User: What surface of the target does this 69-residue minibinder cover? The target is Immunity protein 50, from Bacteroidota.

Target sequence: MEDYKLEKTIWTECDYEQMGWHDASIYGFIFQNDNIDSTTTDLLFDIDYIFKWVQPVPPKGNFSFWVAPCTLKFDNTYALTIDIDRRGGMTDMFEVADIHLLAKTKEKENKWFYEWQIELQDGRIAFKSTGFKQMVRQAPLLTGSQVLTLAERNGISFSQTPFQ

Starting binder: MAKAKRYTPEEFLALAKELYPPDPVLVVVIIHPDGRIEPRYLYRNGRLRIKIKPGEQLAVFLSSDLKKL

Co-folded model of the target and the binder:
């Protein structure tokens, strides 16, 4: 049986260069204030993140995937735009092609602004933030699919508590 | 002017399920600063364009998963 060891359960913008969101499925996302008195807002995604693509071993012809449900939270998010165009009739899935870091600007020592564009198969979600945290909610499962069933992932969640 | 209630993720899911019409691909819930709830939907072969205005909250869910919850 193939084994996979997850390095850590919390990933940040400091890890951006080693992360890849291609084919990650989005179950939903929420944009709202940090709390009722805050002037800052956060953007949270519930996603299935693919940690490892496993090459098929003949006679098996299909890839397998190590996948886990994650909460991807962008901190202090603003200038949010959403443009999704399904007029091509592409897919029923809500899927990331990539997350692009378009700009990184130093505001002052230890303060950074980031400009993000989430490329979808059929659109984009664009915004600015001060960074992100991606919290892994369950140990990755080896599966024949890029997405987990709701049973496998325990529904839809935006919990910021990583598993242990 | 009073601020709109802050919705928890669970409250957003409940709203999306309650506001769910037949057969959209995505269900969108916008909460305006005055508390007004505006549903929007993306249908197959449709287009959704949103630019968030100051004070708005938003949640988006995949409709097929809402049916199963």
């Amino acid at each position: 049986m193939e084994d996979y060891k997850l390095e850590k359960t919390i990933w940040t913008e400091c890890d951006y260069e080693q992360m890849g969101w291609h084919d990650a499925s989005i179950y939903g996302f929420i944009f709202q204030n940090d709390n009722i008195d805050s002037t800052t807002t956060d953007l949270l995604f519930d996603i299935d993140y693919i940690f490892k693509w496993v090459q098929p071993v003949p006679p098996k012809g299909n890839f397998s995937f190590w996948v886990a449900p994650c909460t991807l939270k962008f901190d202090n998010t603003y200038a949010l735009t959403i443009d999704i165009d399904r007029r091509g009739g592409m897919t029923d899935m809500f899927e990331v092609a990539d997350i692009h870091l378009l700009a990184k600007t130093k505001e002052k020592e230890n303060k950074w602004f980031y400009e993000w564009q989430i490329e979808l198969q059929d659109g984009r979600i664009a915004f600015k933030s001060t960074g992100f945290k991606q919290m892994v909610r369950q140990a990755p499962l080896l599966t024949g699919s890029q997405v987990l069933t709701l049973a496998e992932r325990n529904g839809i969640s935006f919990s910021q508590t990583p598993f242990q | 002017m009073a601020k709109a209630k802050r919705y928890t993720p669970e409250e957003f899911l409940a709203l999306a399920k309650e506001l769910y019409p037949p057969d959209p691909v995505l269900v969108v819930v916008i909460i305006h600063p005055d508390g007004r709830i505006e549903p929007r939907y993306l249908y197959r072969n449709g287009r959704l364009r949103i630019k968030i205005k100051p004070g708005e909250q938003l949640a988006v869910f995949l409709s097929s998963d809402l049916k199963k919850l």

Reply: It covers two target strands, Tyr27 to Asn33 and Leu80 to Asp85, along with nearby loops and a patch formed by target Leu150, Ile156 and Phe158. The binder's fourth and third strands pair with those two strands through backbone hydrogen bonds. All structures and outcomes here are computed predictions, with nothing measured in a lab.

User: Should L13V/R49F, the first round, be considered a gain-of-binding variant?

Reply: No, predicted binding is about the same, so the starting design remains the baseline, the best so far. In the binder's first helix, the shorter Val13 loses target Ile156. On its third strand, Phe49 keeps contact with target Asp83 and adds Thr81.

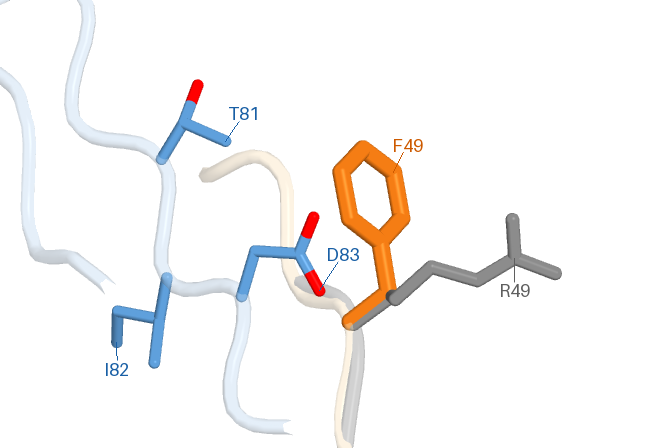
R49F beside target Thr81 and Asp83, with the old side chain gray, the new one orange and target residues blue. Here and below, any dashes link polar atoms that lie close in one sampled model; only those that persist from model to model count as bonds in the text.

User: What does Y7H/V25K/N45Q do to affinity?

Reply: Nothing meaningful; predicted affinity holds steady. Binder His7 keeps the hydrogen bond to target Gln32, which uses the binder's backbone. Binder Lys25 brings a like charge near target Arg86, and Gln45, like the asparagine before it, only grazes that loop.

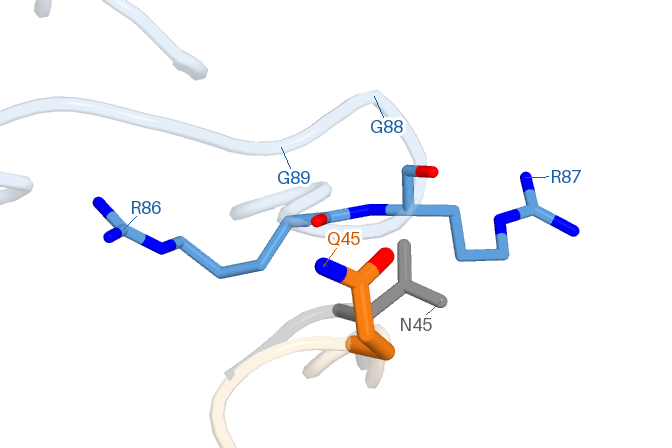
N45Q near target Arg86, Arg87, Gly88 and Gly89.

User: In which direction does L42K/R47K/V60Q push binding?

Reply: Sharply downward, in the prediction. Binder Lys42 loses leucine's packing against target Ile84 and Arg86, and binder Lys47 lacks arginine's salt bridge to target Asp83. Binder Gln60 puts a polar group against target Phe29 and Phe94. Any of the three could contribute.

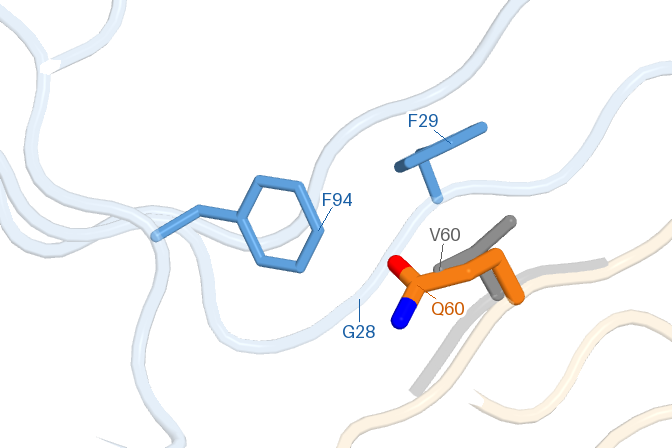
V60Q with target Phe29 and Phe94.

User: Is the binder worse than the baseline after I50F/I52W/V60L?

Reply: No, it is predicted to bind about the same. All three keep their backbone bonds and packing, while binder Trp52 adds target Tyr78 and binder Leu60 adds target Phe94. These larger hydrophobic groups seem to fit without helping.

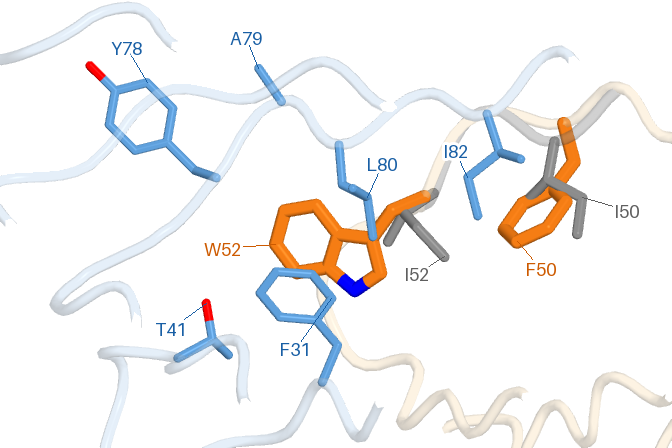
I52W and I50F with target Phe31, Tyr78, Leu80 and Ile82.

User: Can I52F/L58W be regarded as beneficial for engaging the target?

Reply: No, it is predicted to be detrimental. Binder Phe52 retains isoleucine's contacts. On the fourth strand, binder Trp58 still meets target Ile82 but loses Phe29. Tryptophan may be too bulky there, though neither change appears alone.

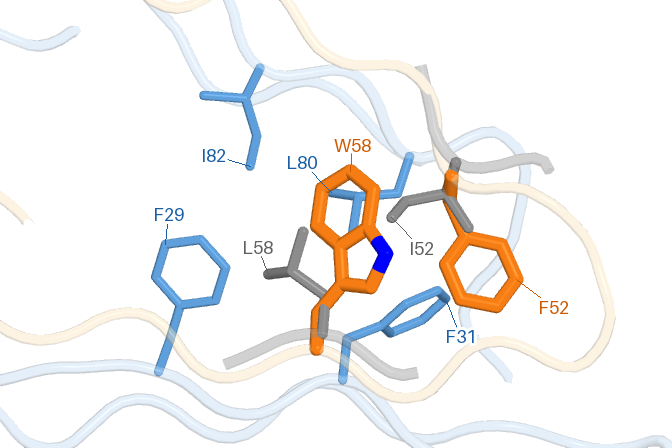
L58W and I52F among target Phe29, Phe31, Leu80 and Ile82.

User: Does R44H/L48K/F61L render the binder less effective?

Reply: Yes, far less effective in the prediction, with no reliable placement on the target. In the baseline, binder Arg44 forms a salt bridge with target Asp92, binder Leu48 pairs with the backbone of target Ile84, and binder Phe61 rests on target Phe158. A charge at 48 might disturb the strand pairing, but the cause is uncertain.

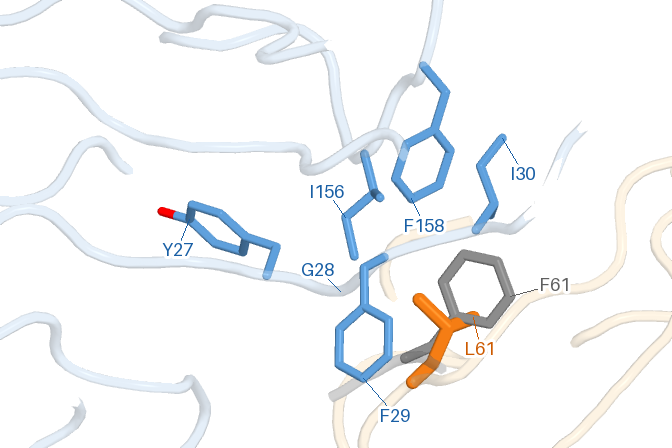
F61L with target Ile30, Ile156 and Phe158.

User: Does P9W/N45Q/G46W count as a gain-of-binding variant?

Reply: No, it is predicted to lose binding. Binder Trp9 trades target Ile30 for Ser157. In a binder loop, Gln45 meets target Arg87 and Trp46 covers target Ile84, Arg86 and Phe94. Binder Leu42 loses its packing, so the tryptophan may be displacing a useful contact.

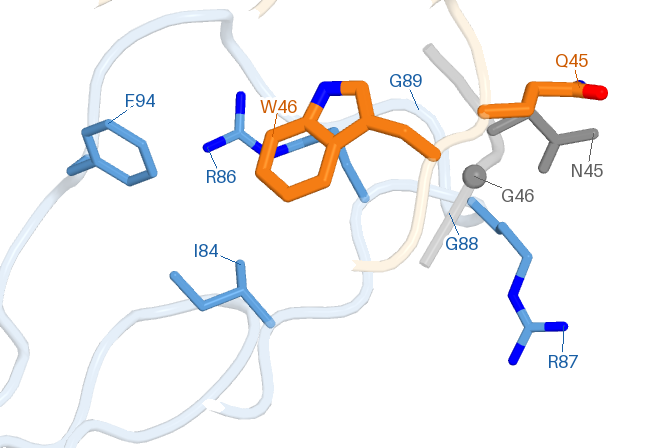
G46W and N45Q with target Ile84, Arg86, Arg87 and Phe94.

User: What does R6H/N45Q/V60M do to affinity?

Reply: It lowers predicted affinity. Binder His6 loses arginine's hydrogen bonds to target Gln32 and Asp34, while binder Gln45 stays peripheral. Binder Met60 reaches beyond target Phe29 to Ile82, Ile84 and Phe94, so extra packing does not guarantee a better design.

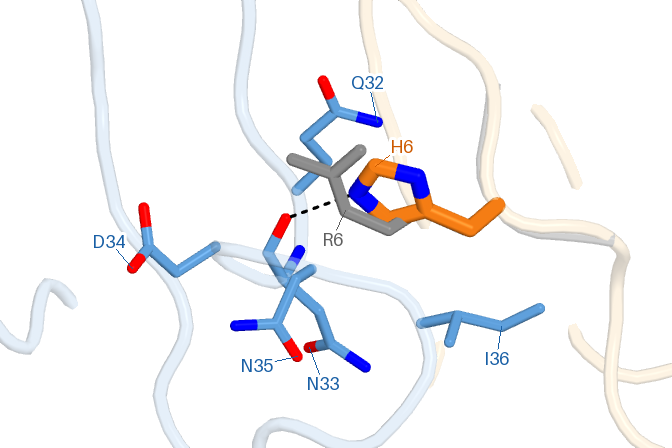
R6H beside target Gln32 through Ile36.

User: Which way does R44K/R49K/L62N push binding?

Reply: Upward, as modelled, making this the new baseline. The binder's new lysines preserve the salt bridge to target Asp92 and the contact with target Asp83. Binder Asn62 loses the backbone bond to target Tyr27, while binder Gln57 and Ala59 gain target Asn33 and Ile30, respectively. No single change can take the credit.

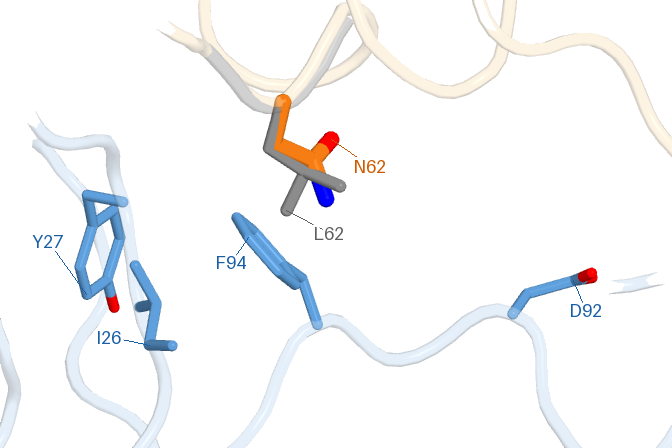
L62N near target Tyr27, Asp92 and Phe94.

User: Is the binder worse than this baseline after L42D/N45F/F61M?

Reply: Yes, it is predicted to bind far worse. Binder Asp42 gives up target Ile84 and Arg86, binder Met61 only brushes target Phe158, and binder Phe45 makes little contact. Both charges tried at 42 accompany large losses, suggesting that this second-strand position needs hydrophobic packing.

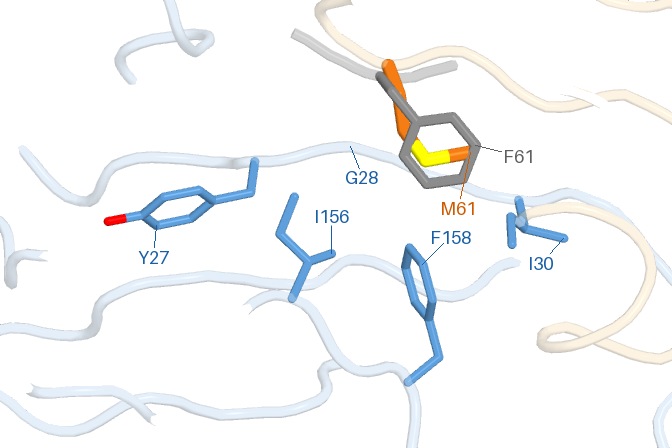
F61M with target Tyr27, Gly28 and Phe158.

User: Is A4P/D65K beneficial for engaging the target?

Reply: No, it is predicted to be inconsequential. Binder Pro4 drops alanine's backbone bond to target Asn33. In the second helix, binder Lys65 still lies against target Tyr27, a contact apparently indifferent to charge.

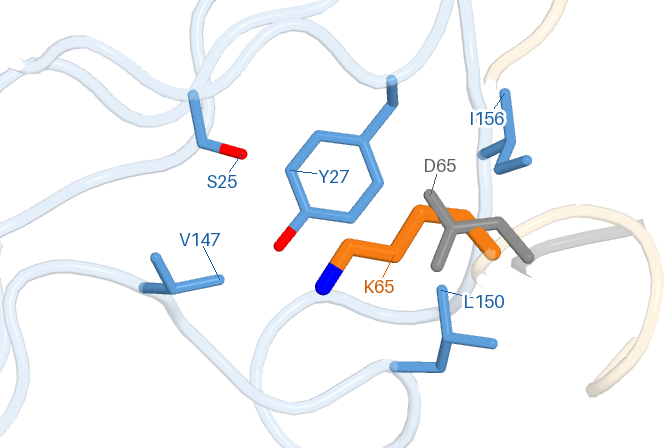
D65K near target Tyr27, Leu150 and Ile156.

User: Does A4P/P21Q make the binder less effective?

Reply: No, it is predicted to bind more effectively, and both changes join the baseline. The contacts don't explain why: neither new loop residue touches the target steadily, and the bond from binder Ala4 to target Asn33 is again lost.

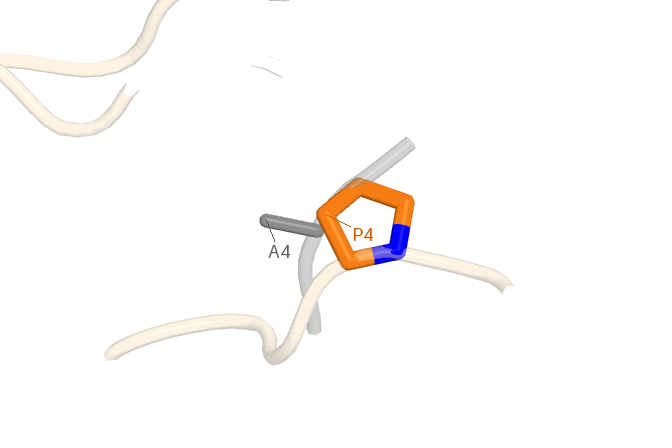
A4P, with no target residue close enough to draw.

User: Should K3R/K68Q be considered a gain-of-binding variant?

Reply: No, the predicted effect is neutral. Binder position 3 goes from no steady contact to skimming target Ile36, and binder Gln68 keeps lysine's contact with target Leu150. The salt bridge to target Asp92 disappears without evident cost.

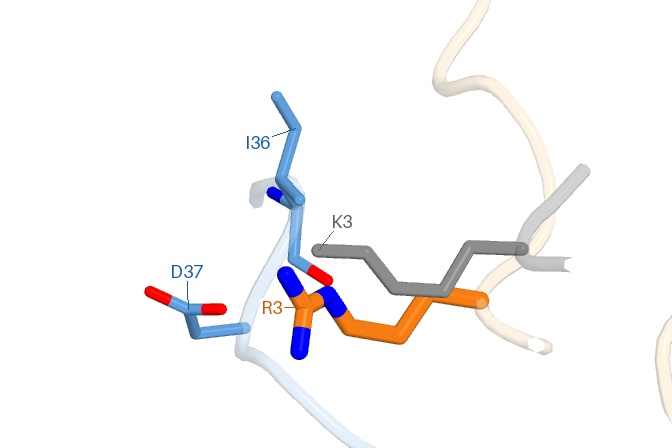
K3R near target Ile36 and Asp37.

User: How does G46S/K68E affect affinity?

Reply: Predicted affinity holds steady. Binder Ser46 is small and preserves glycine's backbone bond to target Arg86. Binder Glu68 still leans on target Leu150 despite the reversed charge.

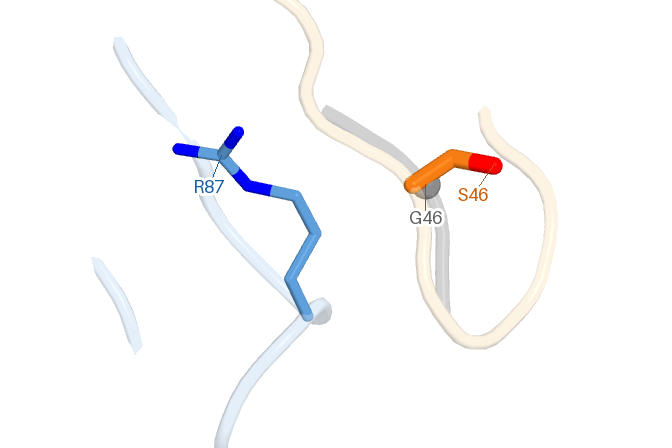
G46S beside target Arg87.

User: In which direction does R6K/N45D/D65T push binding?

Reply: Nowhere; predicted binding stays put. Binder Lys6 moves its hydrogen bond from the backbone of target Asn33 to that of Asp34. Binder Thr65 exchanges target Tyr27 for Leu150 and Ile156, and binder Asp45 stays at the margin. These look like even trades.

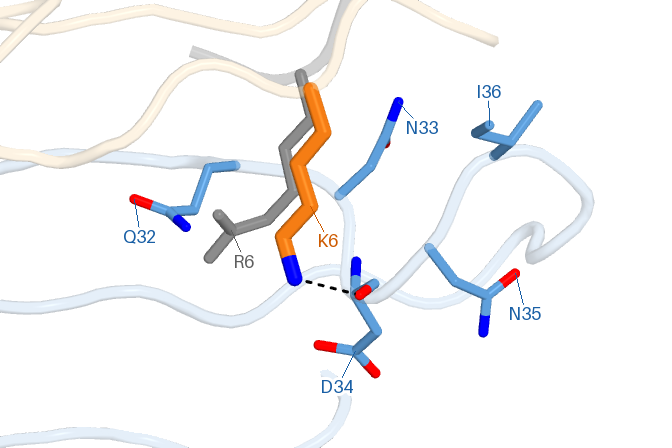
R6K beside target Asn33, Asp34 and Asn35.

User: Does P9E/F12Y/Y41F leave the binder worse than the baseline?

Reply: Yes, predicted binding is far worse. Binder Glu9 gains hydrogen bonds to target Ser157, Phe158 and Ser159 but abandons target Ile30 and Gln32. Binder Tyr12 stays on target Ile30, and binder position 41 remains off the interface. Added polarity may suit this hydrophobic patch poorly.

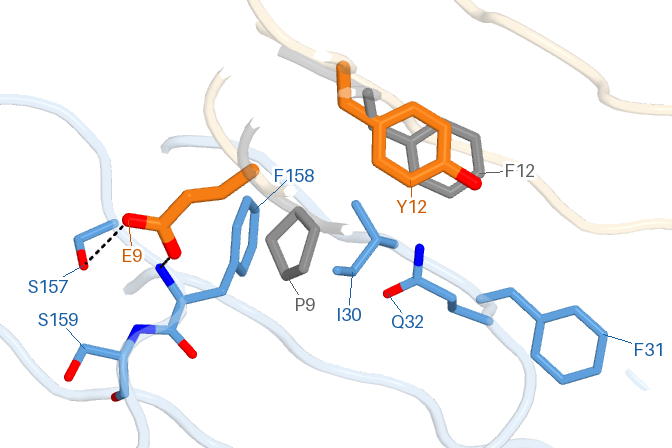
P9E and F12Y with target Ile30, Gln32, Ser157 and Phe158.

User: Can E18Q/D65P be regarded as beneficial?

Reply: No, it makes little difference to predicted binding. Binder position 18 has no steady target contact before or after. Binder Pro65 keeps target Tyr27 and adds Leu150, again suggesting a permissive position.

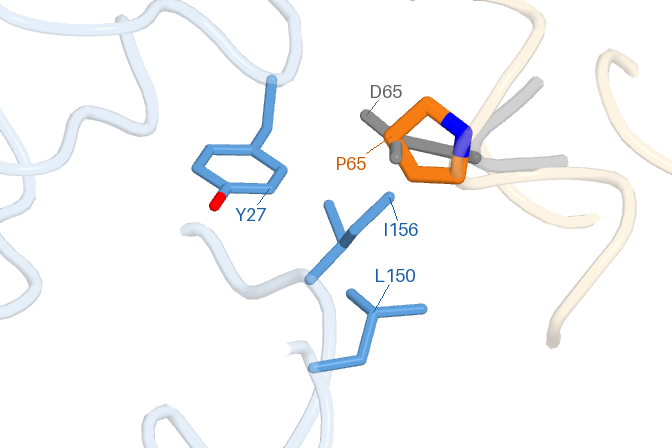
D65P with target Tyr27, Leu150 and Ile156.

User: Does L48K/A59G/V60L render the binder less effective?

Reply: Yes, predicted binding falls steeply. The binder shifts: its positions 48 and 60 lose their backbone bonds to target Ile84 and Phe29, and its Gly59 loses target Ile30. V60L is tolerated in an earlier round, whereas L48K twice accompanies a disrupted complex. That points toward the lysine, though glycine could also loosen the fourth strand.

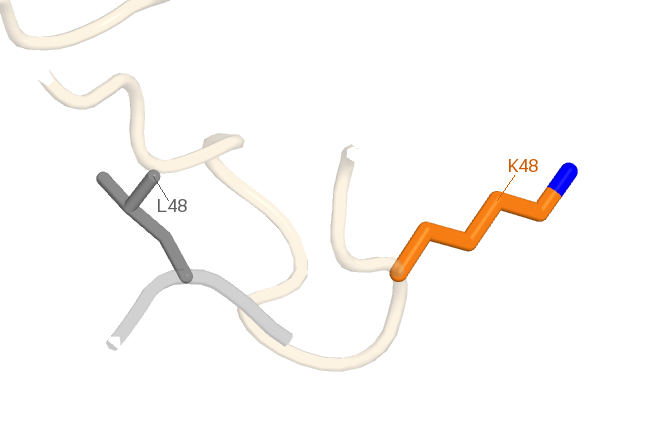
L48K, with the old binder laid onto the new pose and no target residue close enough to draw.

User: Which design is best overall?

Reply: The one carrying A4P/P21Q/R44K/R49K/L62N. It is predicted to bind far better than the start, with a confidently modelled interface.

Final binder: MAKPKRYTPEEFLALAKELYQPDPVLVVVIIHPDGRIEPRYLYKNGRLKIKIKPGEQLAVFNSSDLKKL

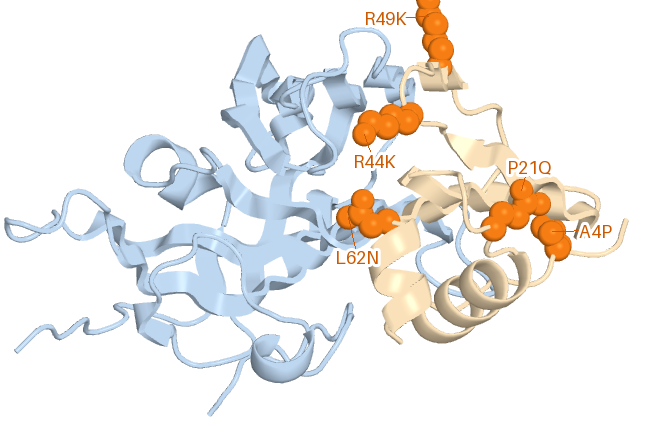
The final complex, target pale blue and binder pale orange, with side chains that differ from the start as orange spheres.

User: What does this target want from a binder?

Reply: The predictions favor intact backbone pairing through binder positions 46, 48, 50, 52, 58 and 60, supported by hydrophobic side chains. On the binder, that means leucine at 42, 48 and 58, nonpolar residues at 50, 52 and 60, and a small residue at 46. Binder Pro9, Phe12, Ala59 and Phe61 cover the patch around target Ile30 and Phe158.

At the polar edges, the predictions accept arginine or lysine at binder positions 6 and 44, and the best design keeps binder Arg47 against target Asp83. Binder positions 65 and 68 tolerate varied chemistry.

They disfavor designs with a charge at binder position 42 or 48, tryptophan at 46 or 58, or a replacement for Pro9 or Phe61. Because the changes come in groups, these preferences are inferences, and the gains have no clear explanation in any one contact.